An exposed β-sheet poses a mixed chemical problem: its nonpolar and aromatic side chains lie among charged ones, so a binder must cover the greasy surface without stranding the polar groups beside it. The sheet here, with its adjoining loops, belongs to a DUF2188 domain-containing protein from Sphingomonadaceae, and the binder is a 113-residue nanobody. Every structure and outcome below is computed; none is measured.

Target sequence, possibly one domain of the protein: MVEIIPFRPAALRSAGHRVDVHDFVRIWVVVVWRGRAVLSQREFPEREDAVTYAQQRACELECSLIHHPTCAGGGSH

Starting nanobody: QVQLQESGGGLVQPGGSLRLSCAASGTDFSLAIVGWYRQAPGKERELVASIFTGDRKLYAESVEGRFTISRDNVKNTLYLQMNSLKPEDTAMYYCRDMLDLSWGQGTQVTVSS

Numbering is sequential along each chain, not by an antibody scheme. At the start, the nanobody's CDR1 loop lays Ile33 against target Val31, Trp33 and Val38, CDR2 covers the stretch around target Phe24 and Gln41, and CDR3 reaches target Arg18 and Arg36. Each trial changes the best nanobody so far, the incumbent, and is compared with it.

Trial 1, Ser50→Gly + Tyr59→His + Asp100→Pro, ranks far lower. Ser50 and Tyr59 in CDR2 only graze target Phe24, whereas Asp100 in CDR3 forms a salt bridge with target Arg36. Proline removes that charge and constrains the backbone, a plausible cost. However, the variant has no reliable placement on the target, and the three changes cannot be separated.

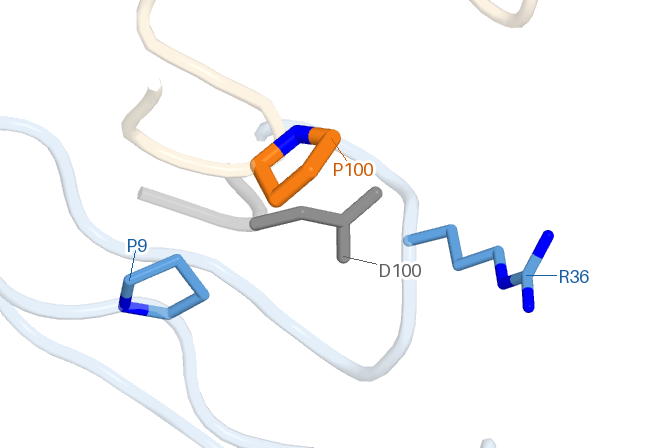
Asp100→Pro with target Pro9 and Arg36; in close-ups the old side chain is gray, the new one orange and the target blue. Each close-up shows one of several predicted models, with close polar atoms joined by dashes; a bond that most other predictions lack is treated as absent in the text.

In trial 2, Phe52→Ala + Tyr59→Asn is predicted to bind much more weakly. Phe52 in CDR2 nestles among target His22, Phe24, Val29, Val31 and Gln41. Alanine's methyl group cannot fill the space of a ring, so lost nonpolar contact is the likely cause, though Asn59 may contribute and the variant's position is uncertain.

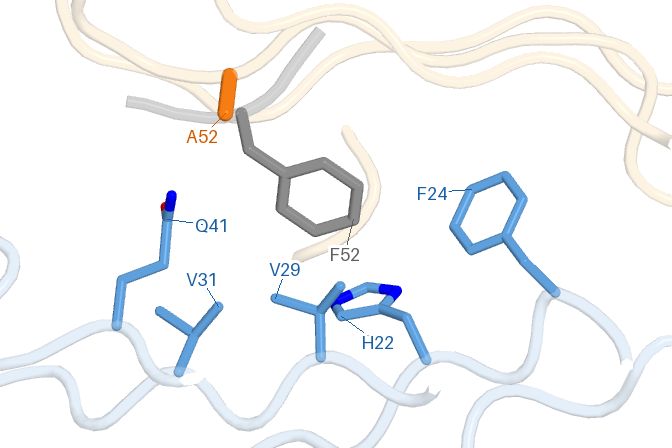
Phe52→Ala, laid onto the earlier design's pose, with target His22, Phe24, Val29, Val31 and Gln41.

Trial 3 makes one CDR1 change, Leu31→Phe, and ranks lower. Leu31 has no persistent contact with the target, and the variant settles into no dependable arrangement, so contacts do not explain the result.

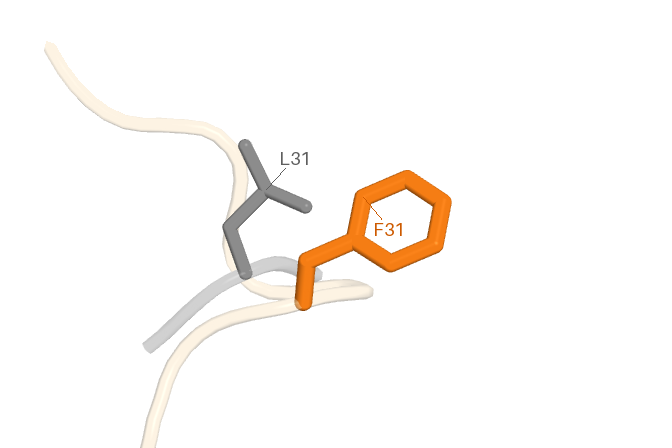
Leu31→Phe, with no target residue close enough to draw.

With Thr53→Ser + Asp100→Lys in trial 4, the modelled interface deteriorates sharply. Thr53 in CDR2 rests against target Val38 and Gln41, hydrogen-bonding to the latter through both backbone and side chain. Serine keeps the hydroxyl but loses the methyl, while Lys100 brings a positive charge where aspartate paired with target Arg36. Repulsion is a reasonable suspect, but no trustworthy complex emerges to confirm it.

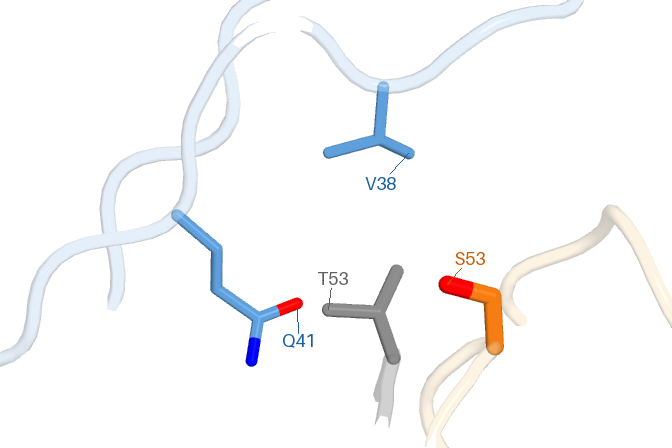
Thr53→Ser, laid onto the earlier design's pose, with target Val38 and Gln41.

Trial 5, Ser50→Tyr + Phe52→Ile, also ranks far lower. Isoleucine is nonpolar but lacks the flat ring that sits beside target His22 and Phe24, and tyrosine adds bulk where a small serine skims that same Phe24. Either could spoil the fit; the new contacts cannot be established.

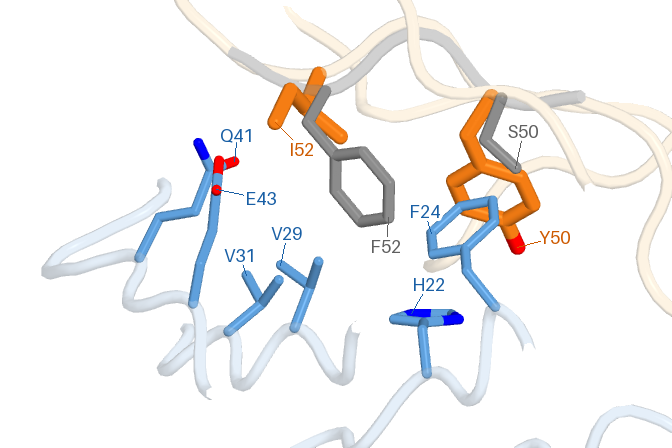
Phe52→Ile + Ser50→Tyr with target His22, Phe24, Val29, Val31, Gln41 and Glu43.

Thr53→Trp alone, in trial 6, is predicted to bind more weakly. The large indole replaces a compact side chain whose hydroxyl bonds to target Gln41. Losing that bond or crowding target Val38 could account for the drop, although the variant is not convincingly docked.

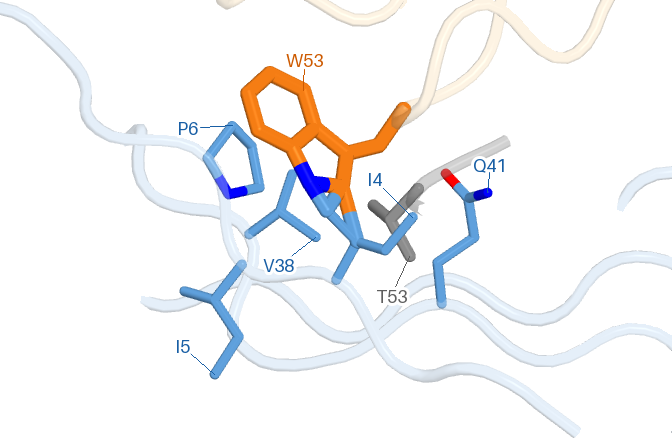
Thr53→Trp with target Ile4, Ile5, Pro6, Val38 and Gln41.

Trial 7 combines Phe52→Trp + Thr53→Lys + Arg96→Leu, and the design ranks far lower. Tryptophan enlarges the ring among the target's valines and aromatics, lysine removes the hydroxyl facing target Gln41, and leucine replaces a CDR3 arginine that just brushes target His68. With the complex unresolved, the two well-connected CDR2 positions are only the likelier culprits.

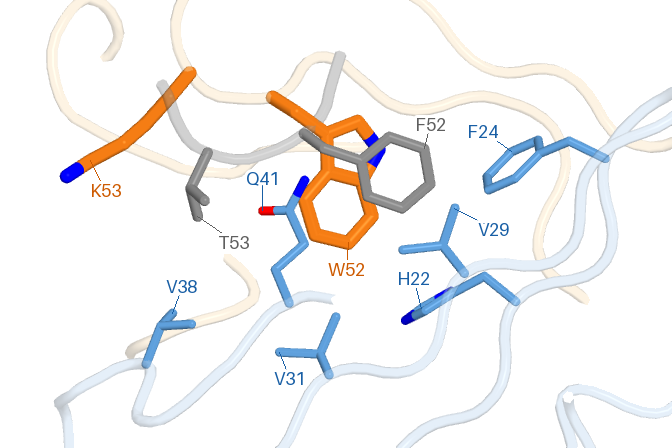
Phe52→Trp + Thr53→Lys with target His22, Phe24, Val29, Val31, Val38 and Gln41.

For trial 8, Phe52→Ile + Leu58→Ser + Tyr59→Gly, the modelled interface deteriorates severely. Leu58 in CDR2 covers target Phe24 and Ile27, a job poorly suited to a small polar serine. Together the changes strip much of the hydrocarbon around target Phe24, which may be why no stable placement appears.

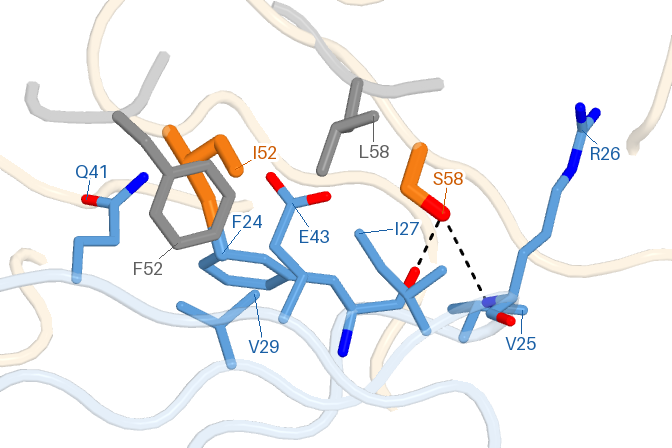
Phe52→Ile + Leu58→Ser with target Phe24, Arg26, Ile27, Val29, Gln41 and Glu43.

Trial 9 isolates Ser50→Lys, which is predicted to bind much more weakly. Serine's faint contact with target Phe24 seems too little to lose for such an effect. More probably a long, charged side chain is hard to accommodate here, though the variant's geometry is uncertain. A residue can contribute little and still be hard to replace.

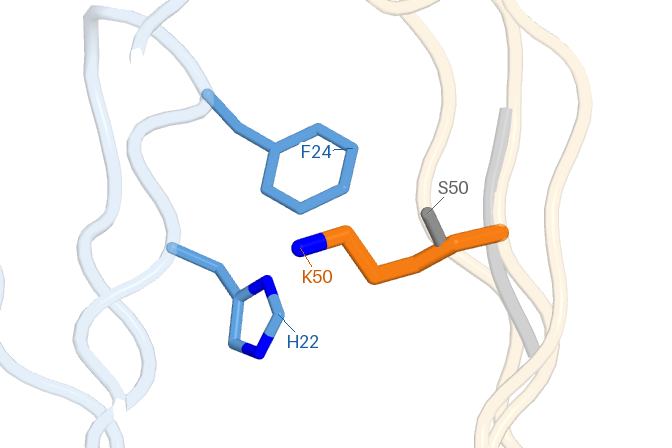
Ser50→Lys, laid onto the earlier design's pose, with target His22 and Phe24.

In trial 10, Asp100→Asn ranks far lower. This is an informative comparison, because asparagine keeps nearly the same shape but has no charge to pair with target Arg36. Even without a credible model of the new complex, it suggests that the charge itself matters.

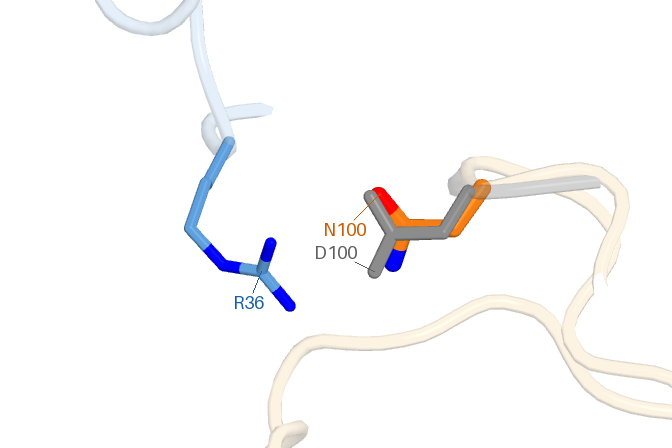
Asp100→Asn, laid onto the earlier design's pose, with target Arg36.

Trial 11, Ala32→Ser, ranks higher. Ala32 in CDR1 makes no lasting target contact, and serine lightly touches target Trp33. That hardly explains the gain; the hydroxyl might also help settle the loop. This design replaces the starting nanobody as the incumbent.

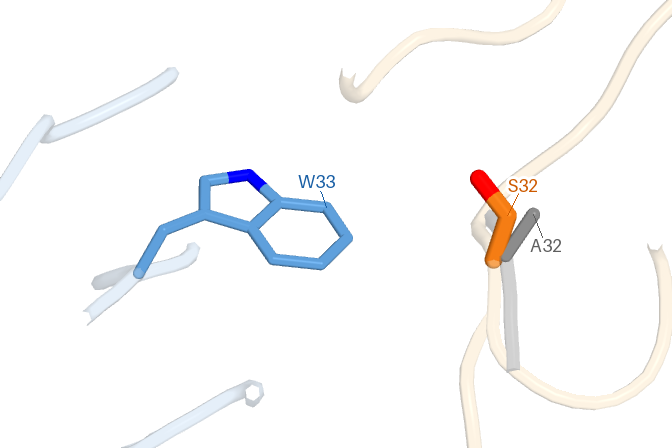
Ala32→Ser with target Trp33.

Leu31→Phe + Ser32→Arg + Thr53→Ser, in trial 12, is predicted to bind much more weakly. Phe31 has already fared poorly alone, arginine puts bulk and charge where serine grazes target Trp33, and Ser53 offers less surface to target Val38. The variant cannot be placed with confidence, and the incumbent stays.

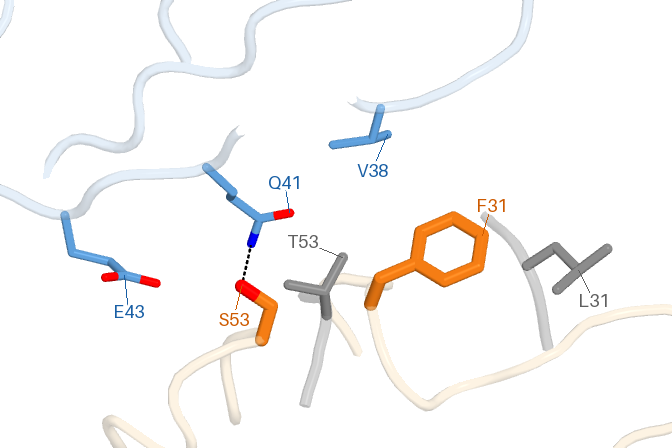
Thr53→Ser + Leu31→Phe with target Val38, Gln41 and Glu43.

With Leu58→Asp in trial 13, the modelled interface deteriorates greatly. Leucine lies against target Phe24 and Ile27, and a carboxylate there would have to shed water without gaining a compensating charge. That is the probable penalty, though the new arrangement remains undefined.

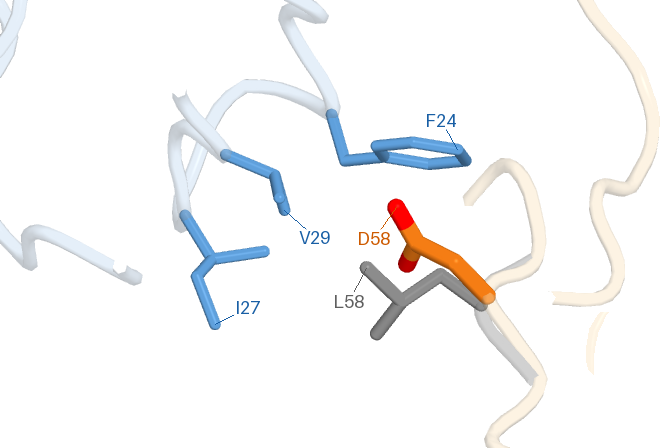
Leu58→Asp, laid onto the earlier design's pose, with target Phe24, Ile27 and Val29.

Trial 14, Leu58→Pro + Arg96→Ile, is predicted to bind more tightly. Proline keeps a nonpolar face against target Phe24 but gives up Ile27. Arg96, which in the incumbent hydrogen-bonds to target His68, becomes an isoleucine with no persistent target contact. Lost contacts do not explain a gain; a stiffer backbone or better internal packing might. Both changes enter the incumbent, and neither can take sole credit.

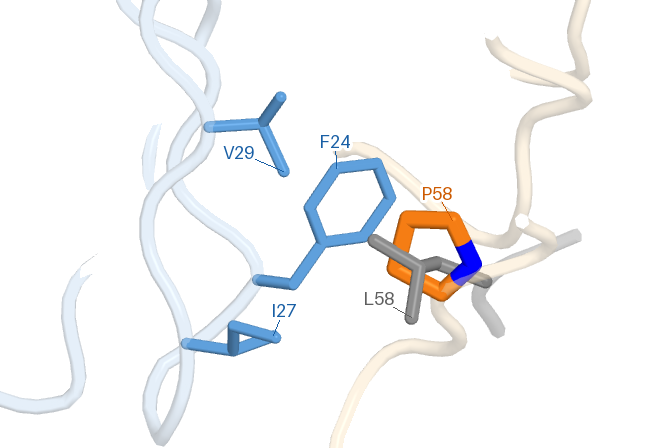
Leu58→Pro with target Phe24, Ile27 and Val29.

In trial 15, Val34→Met + Thr53→Leu + Ile96→Arg ranks far lower. Val34 in CDR1 and Ile96 have no regular target partners, while leucine cannot supply Thr53's side-chain hydrogen bond to target Gln41. That loss could matter, as could disturbance within the nanobody, but the variant yields no reliable complex to inspect.

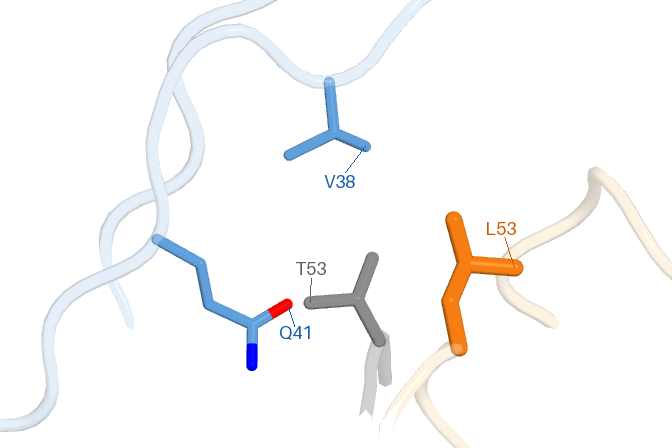
Thr53→Leu, laid onto the earlier design's pose, with target Val38 and Gln41.

Trial 16 changes CDR3 with Met98→Tyr + Leu99→Ala + Asp100→Glu, and the modelled interface improves. Tyr98 keeps the backbone hydrogen bond to target Arg18 and the contact with His22, and its ring also reaches target His68. Ala99 still meets target Trp33 and Arg36 but loses its backbone bond to Arg18. The longer Glu100 preserves the salt bridge and now lies against target Arg36 as well. These additions seem to outweigh the losses, which include a hydrogen bond from nanobody Tyr37 to target His68. All three changes carry forward, their individual shares unknown.

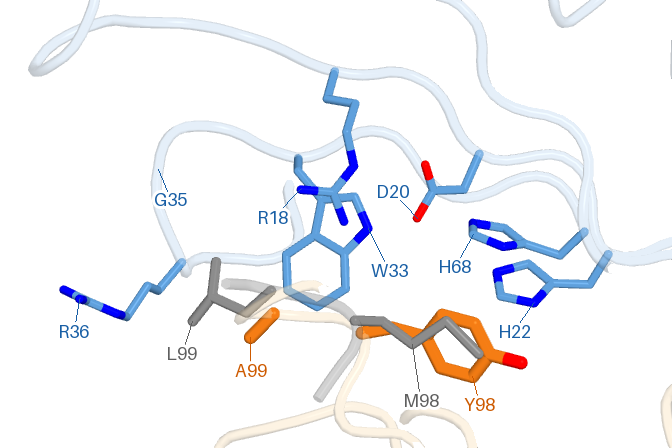
Met98→Tyr + Leu99→Ala with target Arg18, Asp20, His22, Trp33, Arg36 and His68.

Thr53→Leu + Ile96→Arg + Glu100→Asp, in trial 17, ranks lower. Leu53 retains the contact with target Val38 and the backbone bond to Gln41, but its side chain neither bonds to nor rests against that glutamine. Asp100 keeps the salt bridge without the extra packing, and nanobody Trp103 leaves target Gly75. Arg96 gains a hydrogen bond and close contact with target His77, apparently not enough to compensate.

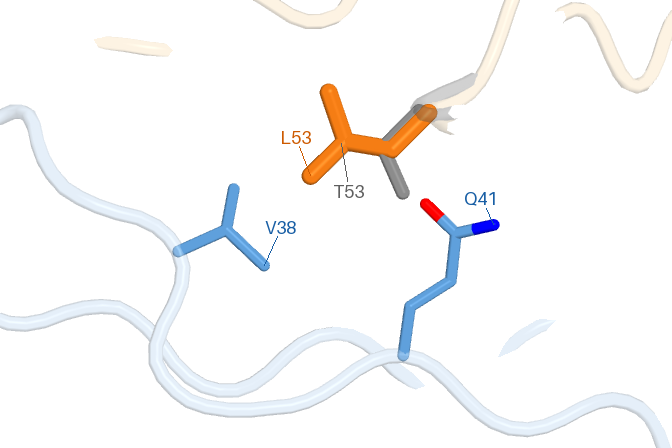
Thr53→Leu with target Val38 and Gln41.

Trial 18, Tyr59→Leu + Glu100→Pro, is predicted to bind much more weakly. Leu59 gives up a marginal touch on target Phe24. Pro100 loses both the salt bridge and the packing against target Arg36, and neighboring Leu101 comes away from target Arg18. Disruption of CDR3 looks the stronger explanation, consistent with the asparagine result at position 100.

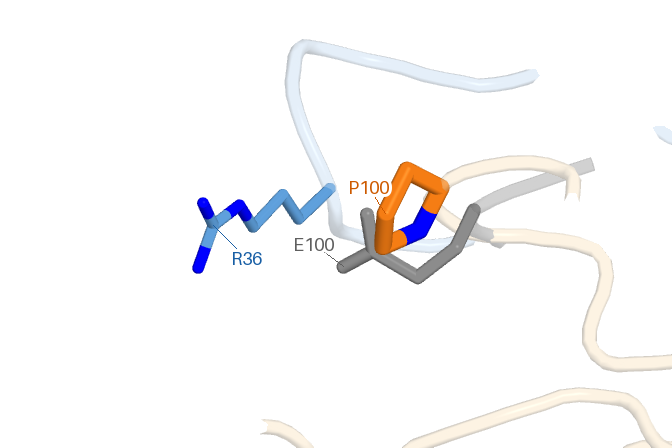
Glu100→Pro with target Arg36.

The best design overall is that of trial 16, carrying Ala32→Ser + Leu58→Pro + Arg96→Ile + Met98→Tyr + Leu99→Ala + Asp100→Glu. It ranks far higher than the start, and its interface is predicted with confidence.

Final nanobody: QVQLQESGGGLVQPGGSLRLSCAASGTDFSLSIVGWYRQAPGKERELVASIFTGDRKPYAESVEGRFTISRDNVKNTLYLQMNSLKPEDTAMYYCIDYAELSWGQGTQVTVSS

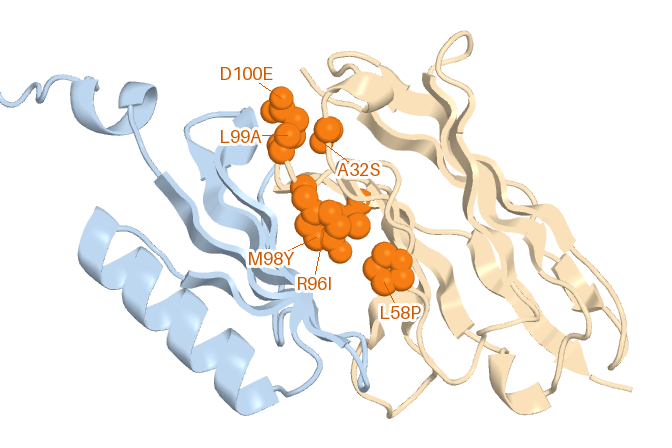
The whole final complex, with the target pale blue, the binder pale orange and side chains that differ from the start as orange spheres.

For this target, the predictions favor a nonpolar center bordered by matched polar partners. The center comprises binder Ile33 against target Val31, Trp33 and Val38, Phe52 among target His22, Phe24, Val29 and Val31, and an uncharged, nonpolar residue at binder position 58 against target Phe24. Every variant replacing Phe52 ranks far lower, though each carries other changes too. Binder position 53 appears to suit threonine, which is compact and hydrogen-bonds to target Gln41. The clearest preference is for an acid at binder position 100, facing target Arg36; the best design uses glutamate, alongside Tyr98 against target His22 and His68 and a small Ala99.

Other contacts in the final model go untested. Binder Arg56 and Glu61 form salt bridges with target Glu43 and Arg26, Leu101 rests on target Arg18, and framework Arg45, Leu47 and Trp103 engage the target's C-terminal stretch, with Leu47 also covering target His22 to Phe24.

The predictions disfavor neutralizing binder position 100, placing lysine at 50 or aspartate at 58, and introducing bulky aromatics at 31 or 53. They favor keeping serine at both 32 and 50, where the binder only skims the target.